Q: The target is the archaeal chemotaxis protein CheY: MAKILVVDDSFDDLETIKQVLETKKHEVTVATNGAQALNAAKITNFDLILLDIQMPTLSGYDLIGLLKEKMNGRTKVVFVSIIPRREADLTEVDGFIQKPFSPKAVLEEVGRMLAA

The starting design is a 69-residue minibinder: MSEEERERKEREARELKRELRNAWVQFMLAFEDAMEEDSEELREEARRKFRTFMLFLYRYLYFVVFVMP

Co-folded model of the target and the binder:
């Protein structure tokens, strides 16, 4: 069981990822924008953050820098995005999930992150 | 239709959609397991989950098309 923050401006994607992660009994917090994500990170030390790159106002690239000011050094970050992996800048993150995702793809990447 | 009736229908639609989403997740996990291992038991589980998903899909669509308007 891990504490996971999911940040995505799509309500349907957030709820799908939440329900997938809850099949493995993870504690999931959702945020639809950067402000919600930053507020959540003030309150909770998450084990993992799943972060959409393409969001209005504040992209995942912009948000990760701000989140790192709130995180401890053990927190893993995974981008979740429609952007192809080869086109994404992954230098600041630990993993990547491409949209559209299957439930299994989500669980496999999350499992890999938490085992590392 | 009254405001109270509209709110009730909206709550019910949200609940039906939540149930549909859960059924889809359960089906996809079972289906992906059956794709990775040649097991009739896994295939039967995936078929059972598919039928459950189709039931919730039908209920949700019926509600949205015929009940909410």
């Amino acid at each position: 069981m891990a504490k996971i923050l999911v940040v995505d401006d799509s309500f349907d994607d957030l709820e799908t990822i939440k329900q997938v992660l809850e099949t493995k009994k993870h504690e999931v917090t959702v945020a639809t924008n950067g402000a919600q994500a930053l507020n959540a990170a003030k309150i909770t030390n998450f084990d993992l953050i799943l972060l959409d790159i393409q969001m209005p106002t504040l992209s995942g690239y912009d948000l990760i820098g701000l989140l790192k000011e709130k995180m401890n050094g053990r927190t893993k970050v995974v981008f979740v995005s429609i952007i192809p992996r080869r086109e994404a800048d992954l230098t600041e993150v630990d993993g990547f999930i491409q949209k559209p995702f299957s439930p299994k793809a989500v669980l496999e990447e999350v499992g890999r992150m938490l085992a590392a | 239709m009254s405001e109270e009736e509209r709110e009730r229908k909206e709550r019910e639609a949200r609940e039906l959609k939540r149930e549909l989403r859960n059924a889809w997740v359960q089906f996809m996990l079972a289906f992906e397991d059956a794709m990775e291992e040649d097991s009739e038991e896994l295939r039967e589980e995936a078929r059972r989950k598919f039928r459950t998903f189709m039931l919730f899909l039908y209920r949700y669509l019926y509600f949205v098309v015929f009940v909410m308007p």

How does it sit on the target?

A: Its first helix makes the contacts. Binder Lys17 and Arg21 form salt bridges with target Asp12. In the middle, binder Trp24, Val25, Met28 and Leu29 cover a largely nonpolar patch formed by target Val20, Thr23, Pro103 and Leu107. Farther along, binder Glu32 and Glu36 meet target Lys104. Every structure and binding outcome here is computed, not measured.

Q: Call the best design so far the parent, and build each candidate on it. Would you expect asparagine in place of Arg21, leucine in place of Val25 and tyrosine in place of Glu32 to loosen the binder's hold?

A: Yes, the predicted hold loosens. Arg21's bridge to target Asp12 and Glu32's hydrogen bonds to target Ser102 and Lys104 may be missed, but the candidate cannot be placed reliably.

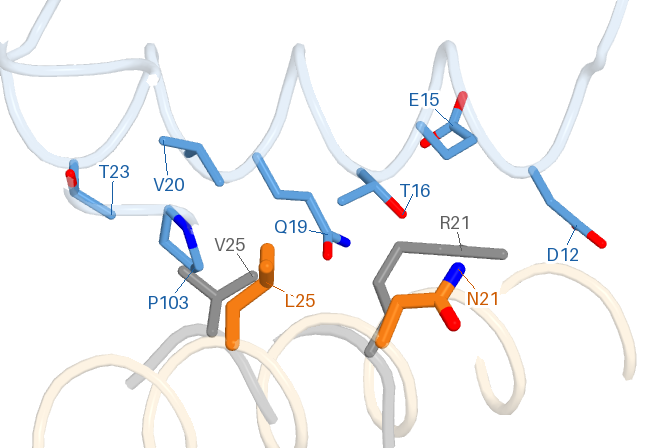
Binder Asn21 and Leu25 near target Asp12, Gln19 and Val20, with old side chains gray, new ones orange and target residues blue. Throughout, dashed lines are the polar contacts of just the one model drawn; only those that persist from model to model count as bonds in the text.

Q: With aspartate in place of Arg21 and methionine in place of Leu29, is it predicted to bind less or more avidly?

A: Less avidly, by prediction. Its position is uncertain, but aspartate puts negative charge where arginine meets target Asp12 and Glu15, so repulsion is plausible.

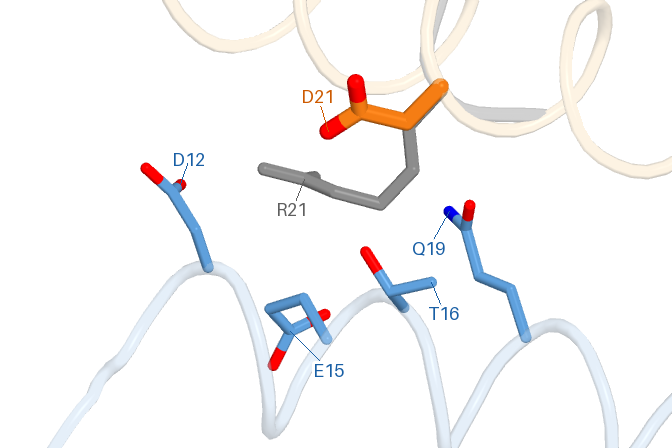
Aspartate in place of Arg21, overlaid on the parent's pose near target Asp12 and Glu15.

Q: Are phenylalanine in place of Leu29 and isoleucine in place of Glu32 expected to make it stick better?

A: No, modelled binding worsens, and no dependable arrangement emerges. The ring may crowd leucine's spot against target Thr23, Pro103 and Leu107, while isoleucine cannot make glutamate's side-chain hydrogen bonds.

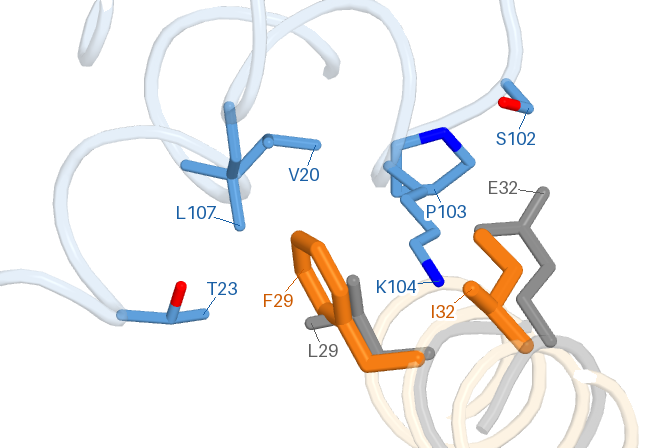
Binder Phe29 and Ile32, overlaid on the parent's pose near target Thr23, Pro103 and Lys104.

Q: Will histidine in place of Gln26 and aspartate in place of Glu32 let it engage more strongly, as modelled?

A: Yes, more strongly in the prediction, and this becomes the parent. His26 rests against target Thr23, which glutamine only grazes. Asp32 gives up the hydrogen bonds but stays against target Lys104, and binder Val25 reaches target Pro103. Closer packing may explain the gain, though neither replacement is tested alone.

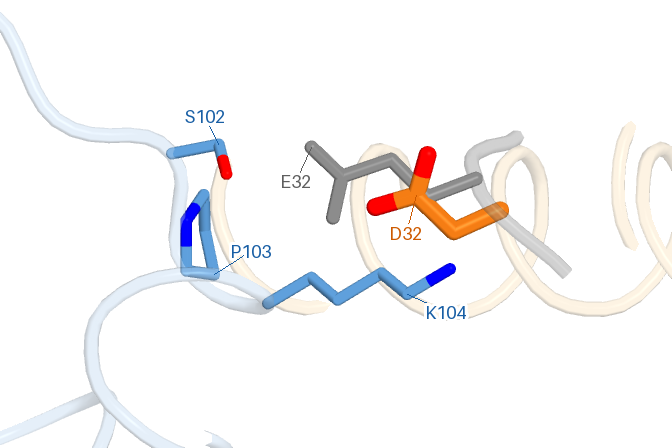
Aspartate in place of Glu32, beside target Ser102, Pro103 and Lys104.

Q: Would one anticipate weaker predicted binding with phenylalanine in place of Leu29 and arginine in place of Glu36?

A: Yes, much weaker binding is predicted. The new contacts are unresolved, but arginine turns the partner of target Lys104 into a like charge, and phenylalanine may again be too bulky.

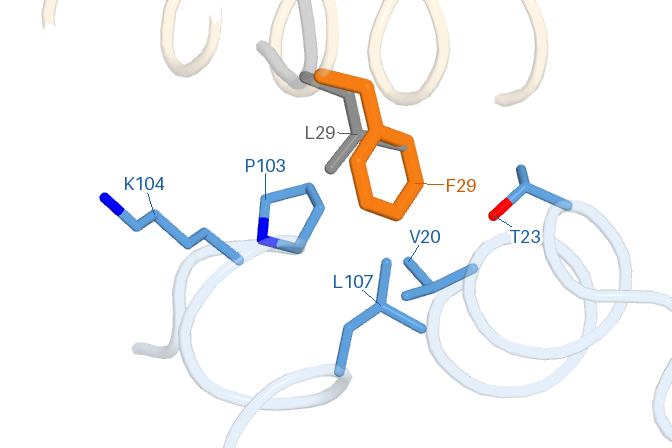
Phenylalanine in place of Leu29, overlaid on the parent's pose near target Thr23, Pro103 and Leu107.

Q: Does predicted binding rise with tryptophan in place of Leu29 and serine in place of Glu36?

A: No, computed binding falls sharply, leaving no trustworthy placement. Tryptophan probably overfills leucine's space, and serine cannot keep the salt bridge to target Lys104.

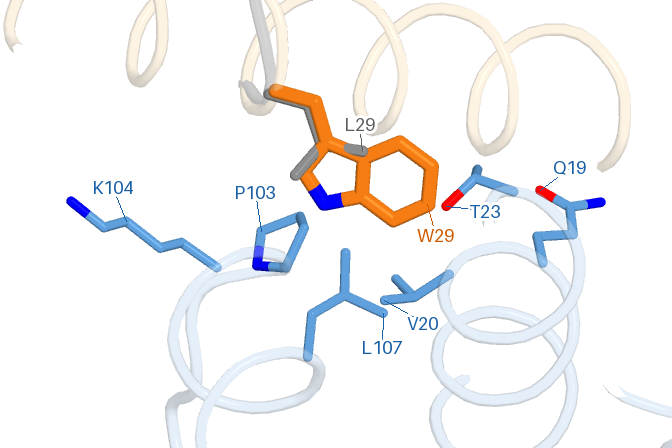
Tryptophan in place of Leu29, overlaid on the parent's pose near target Val20, Thr23 and Leu107.

Q: Would you expect glycine in place of Arg18 and glutamine in place of Glu36 to loosen the hold?

A: No, the predicted hold is about unchanged, and the parent stays. Salt bridges to target Glu15 and Lys104 disappear, but so do like-charge encounters with target Lys18 and Glu108. The losses and the relief may cancel.

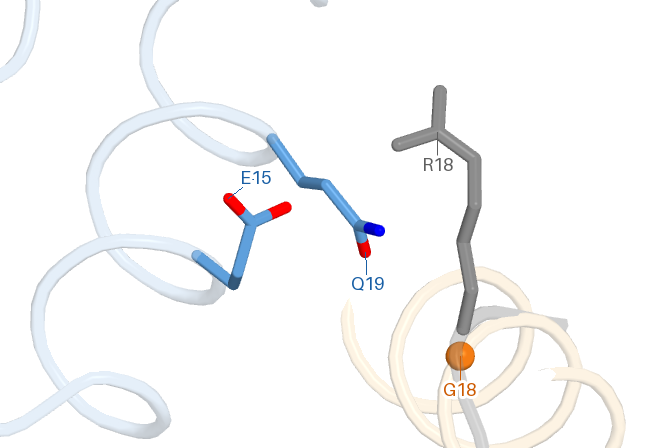
Glycine in place of Arg18, beside target Glu15 and Gln19.

Q: With isoleucine in place of Arg21 and leucine in place of Phe31, is computed binding less or more avid?

A: Far more avid, as modelled, and both replacements carry forward. Ile21 loses the bridge to target Asp12 but lies against target Glu15 and Thr16, while binder Lys17 and Arg18 now reach target Phe11. A compact nonpolar side chain may let this stretch settle closer. Position 31 has no lasting target contact before or after, though an indirect contribution is possible.

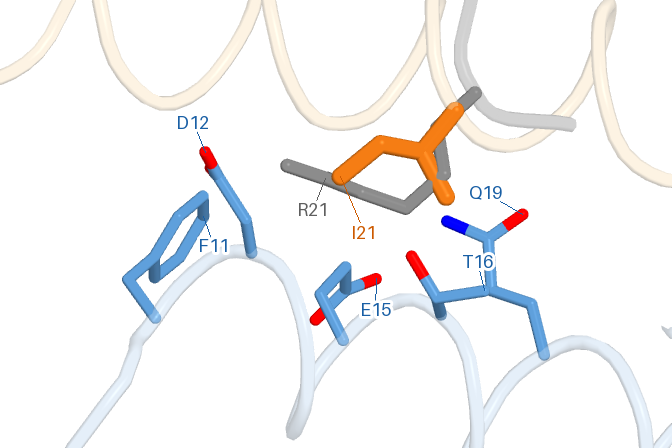
Isoleucine in place of Arg21, near target Phe11, Glu15 and Thr16.

Q: Are lysine in place of Ile21 and aspartate in place of Glu36 expected to make it stick better?

A: No, predicted binding is far worse, with no clear docking position. Lysine may spoil isoleucine's fit against target Glu15 and Thr16, and the shorter aspartate may struggle to reach target Lys104.

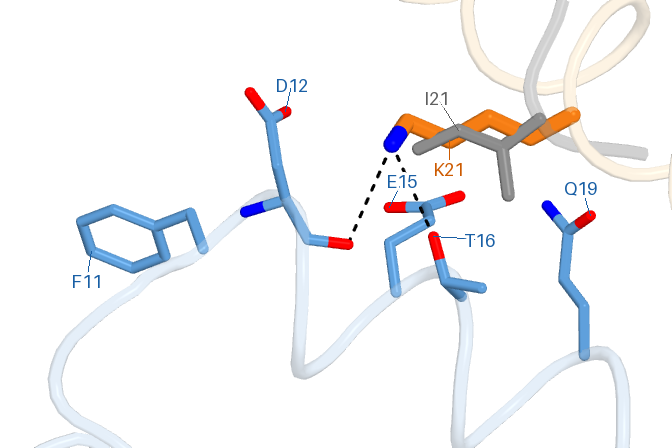
Lysine in place of Ile21, near target Asp12, Glu15 and Thr16.

Q: Will glutamine in place of Lys17 and isoleucine in place of Val25 strengthen the modelled engagement?

A: No, it is expected to engage less strongly. Gln17 trades the salt bridge with target Asp12 for a hydrogen bond, and both it and binder Arg18 lose target Phe11. Arg18's bridge to target Glu15 also goes. Ile25 touches more of the target, apparently without compensating.

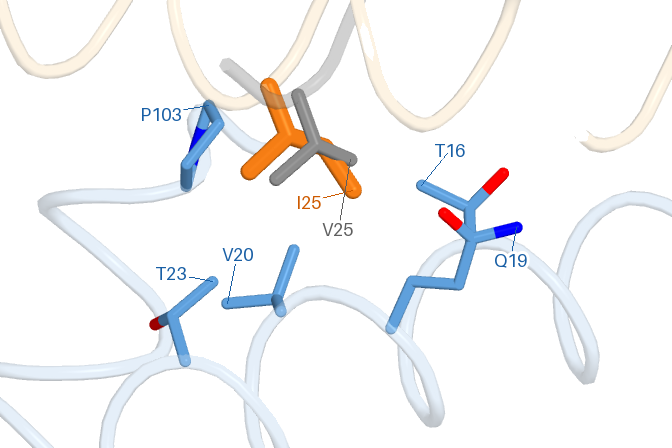
Isoleucine in place of Val25, near target Gln19, Val20 and Pro103.

Q: Would one anticipate weaker computed binding with valine in place of Asn22 and arginine in place of Glu36?

A: Yes, far weaker binding is predicted. Val22 still touches target Gln19 but loses the hydrogen bonds to it, and binder Arg18 loses its own. Arg36 sets a positive charge beside target Lys104, probably turning attraction into repulsion.

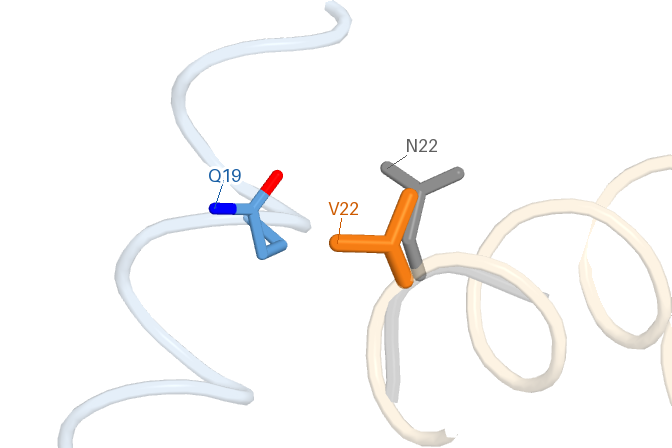
Valine in place of Asn22, beside target Gln19.

Q: Does modelled binding rise with alanine in place of Leu29 and lysine in place of Glu36?

A: No, it falls steeply in the prediction. The geometry is uncertain, but alanine likely leaves a gap beside target Thr23, Pro103 and Leu107, and lysine may repel target Lys104.

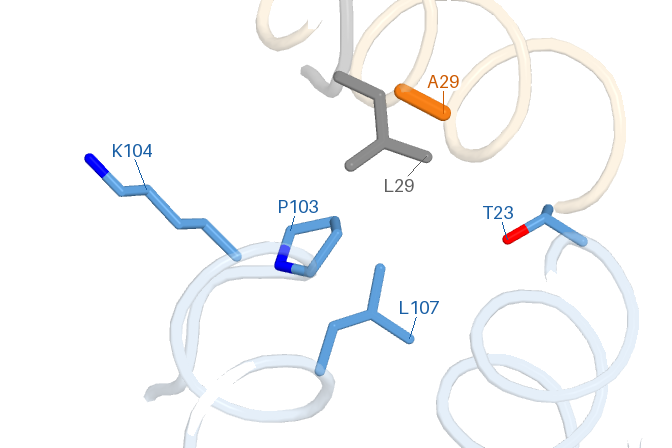
Alanine in place of Leu29, near target Thr23, Pro103 and Leu107.

Q: Would you expect serine in place of Leu29 and glutamate in place of Asp32 to loosen the hold?

A: Yes, the modelled hold loosens greatly. Glu32 regains hydrogen bonds to target Ser102 and the backbone of target Lys104, but small, polar Ser29 only brushes target Pro103 and loses target Thr23 and Leu107. This suggests that leucine's nonpolar coverage matters more than those bonds.

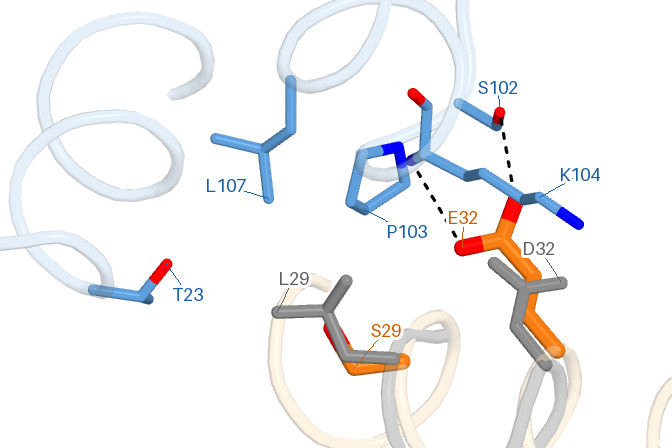
Binder Ser29 and Glu32, near target Ser102, Pro103 and Lys104.

Q: With asparagine in place of Lys17 and arginine in place of Ile21, is it expected to bind less or more avidly?

A: Far less avidly, by prediction, and where it sits is unclear. Asparagine cannot form lysine's salt bridge with target Asp12, and the long arginine may disturb the fit near target Phe11.

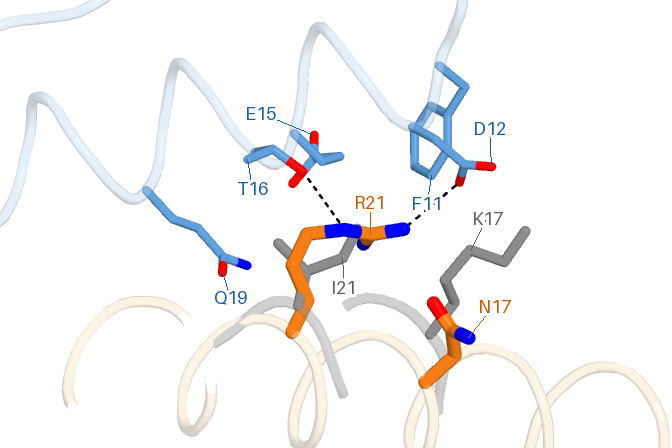
Binder Asn17 and Arg21, near target Phe11, Asp12 and Glu15.

Q: Are valine in place of Ile21 and isoleucine in place of Val25 predicted to make it stick better?

A: No, computed binding is much worse. Val21 exchanges target Glu15 for Gln19, Ile25 spreads onto target Gln19 and Pro103, and binder Lys17 and Arg18 lose target Phe11. Moving a little bulk one turn along the helix seems enough to change how it rests.

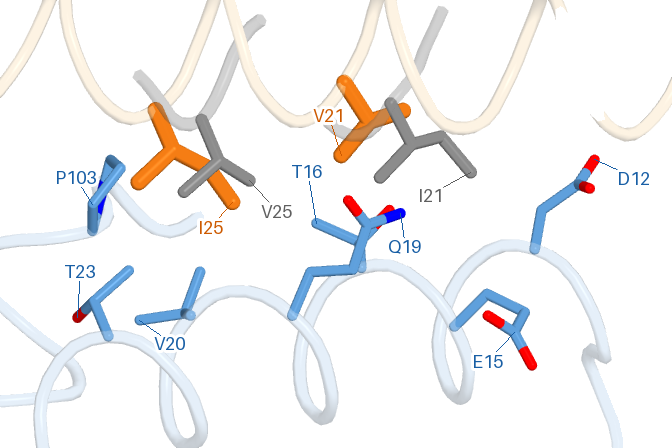
Binder Val21 and Ile25, near target Thr16, Gln19 and Val20.

Q: Will valine in place of Ile21 and glycine in place of Val25 let it engage more strongly, as modelled?

A: No, far less strongly in the prediction, with no reliable structure for the complex. Both replacements remove nonpolar surface. Glycine has no side chain to offer target Val20 and may also destabilize the helix.

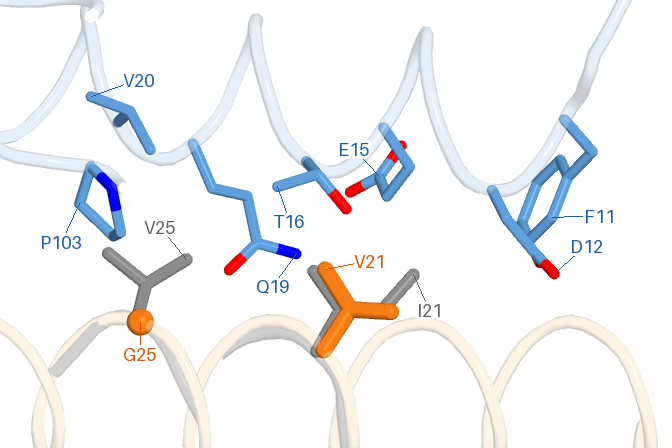
Binder Val21 and Gly25, overlaid on the parent's pose near target Thr16 and Val20.

Q: Would one anticipate weaker modelled binding with arginine in place of Ile21 and isoleucine in place of Val25?

A: Yes, weaker binding is predicted. Arg21 recovers its bridge to target Asp12 and hydrogen-bonds to target Thr16 and Gln19, and Ile25 broadens its contact. Yet binder Lys17 and Arg18 again lose target Phe11, which may outweigh those additions.

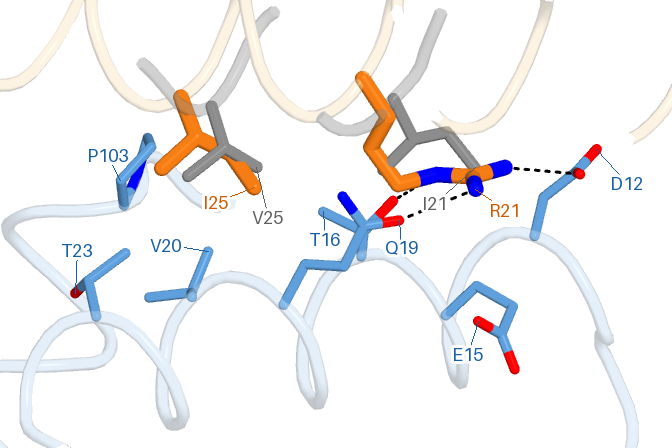
Binder Arg21 and Ile25, near target Asp12, Thr16 and Gln19.

Q: Does computed binding rise with arginine in place of Glu7, leucine in place of Arg14 and glycine in place of Asn22?

A: Yes, predicted binding rises, making this the parent. Leu14 lies against target Phe11, which arginine only skims. Gly22 keeps just the backbone hydrogen bond to target Gln19, and position 7 has no persistent contact either way. Leucine against an aromatic ring is a plausible source of the gain, but the three replacements cannot be separated.

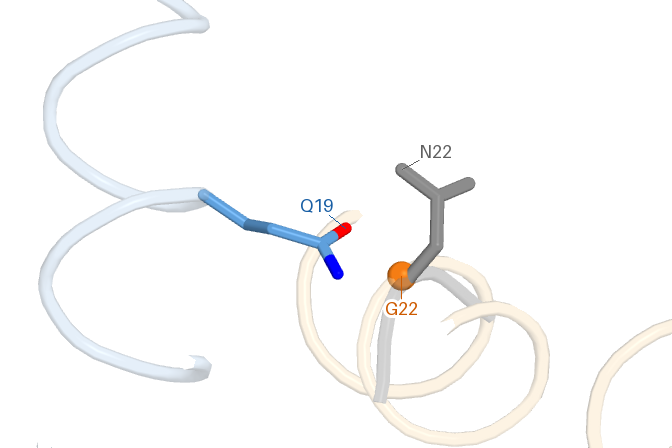
Glycine in place of Asn22, beside target Gln19.

Q: Would you expect serine in place of Arg18, arginine in place of His26 and phenylalanine in place of Met28 to loosen the hold?

A: Yes, the computed hold loosens. Ser18 hydrogen-bonds to target Glu15 and Gln19 but loses arginine's salt bridge and its contact with target Phe11. Arg26 loses a faint touch on target Thr23, Phe28 keeps target Pro103, and binder Asp32 slips off target Lys104. Any of these losses could contribute.

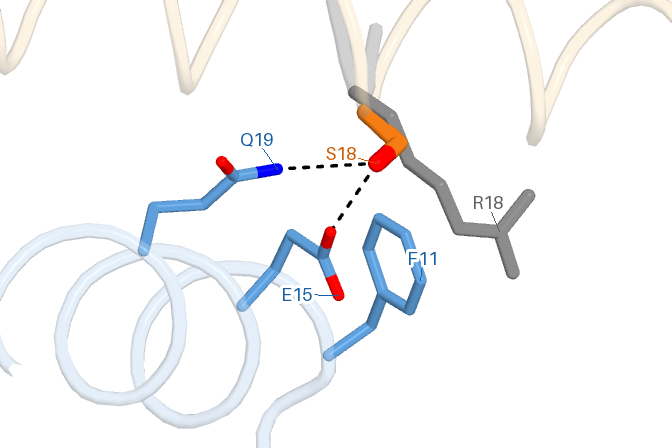
Serine in place of Arg18, near target Phe11, Glu15 and Gln19.

Q: Which design comes out best overall?

A: The current parent, predicted to bind far better than the start: MSEEERRRKEREALELKRELIGAWVHFMLALDDAMEEDSEELREEARRKFRTFMLFLYRYLYFVVFVMP

It carries Arg7, Leu14, Ile21, Gly22, His26, Leu31 and Asp32.

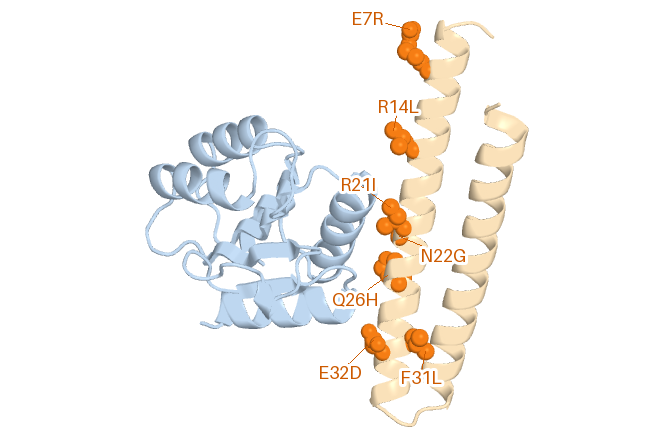
The final complex, with the target pale blue, the binder pale orange and side chains that differ from the start as orange spheres.

Q: What does this target want from a binder?

A: The predictions favor one helix with closely sized nonpolar side chains: Ile21 against target Glu15 and Thr16, Val25 against target Val20, and Leu29 among target Thr23, Pro103 and Leu107, with binder Trp24 and Met28 also covering that proline. They favor surrounding target Phe11 with binder Leu14, Lys17 and Arg18, the last two also pairing with target Asp12 and Glu15. Near target Lys104 they favor acidic binder residues, Asp32 and Glu36, although one candidate tolerates glutamine at 36.

Because replacements always come in groups, rules for single binder positions remain inferences. The predictions argue against charged or smaller residues at 21, resizing 25, swapping out leucine at 29, removing lysine at 17 and putting positive charge at 36. Extra hydrogen bonds appear to be a poor trade when they cost nonpolar fit.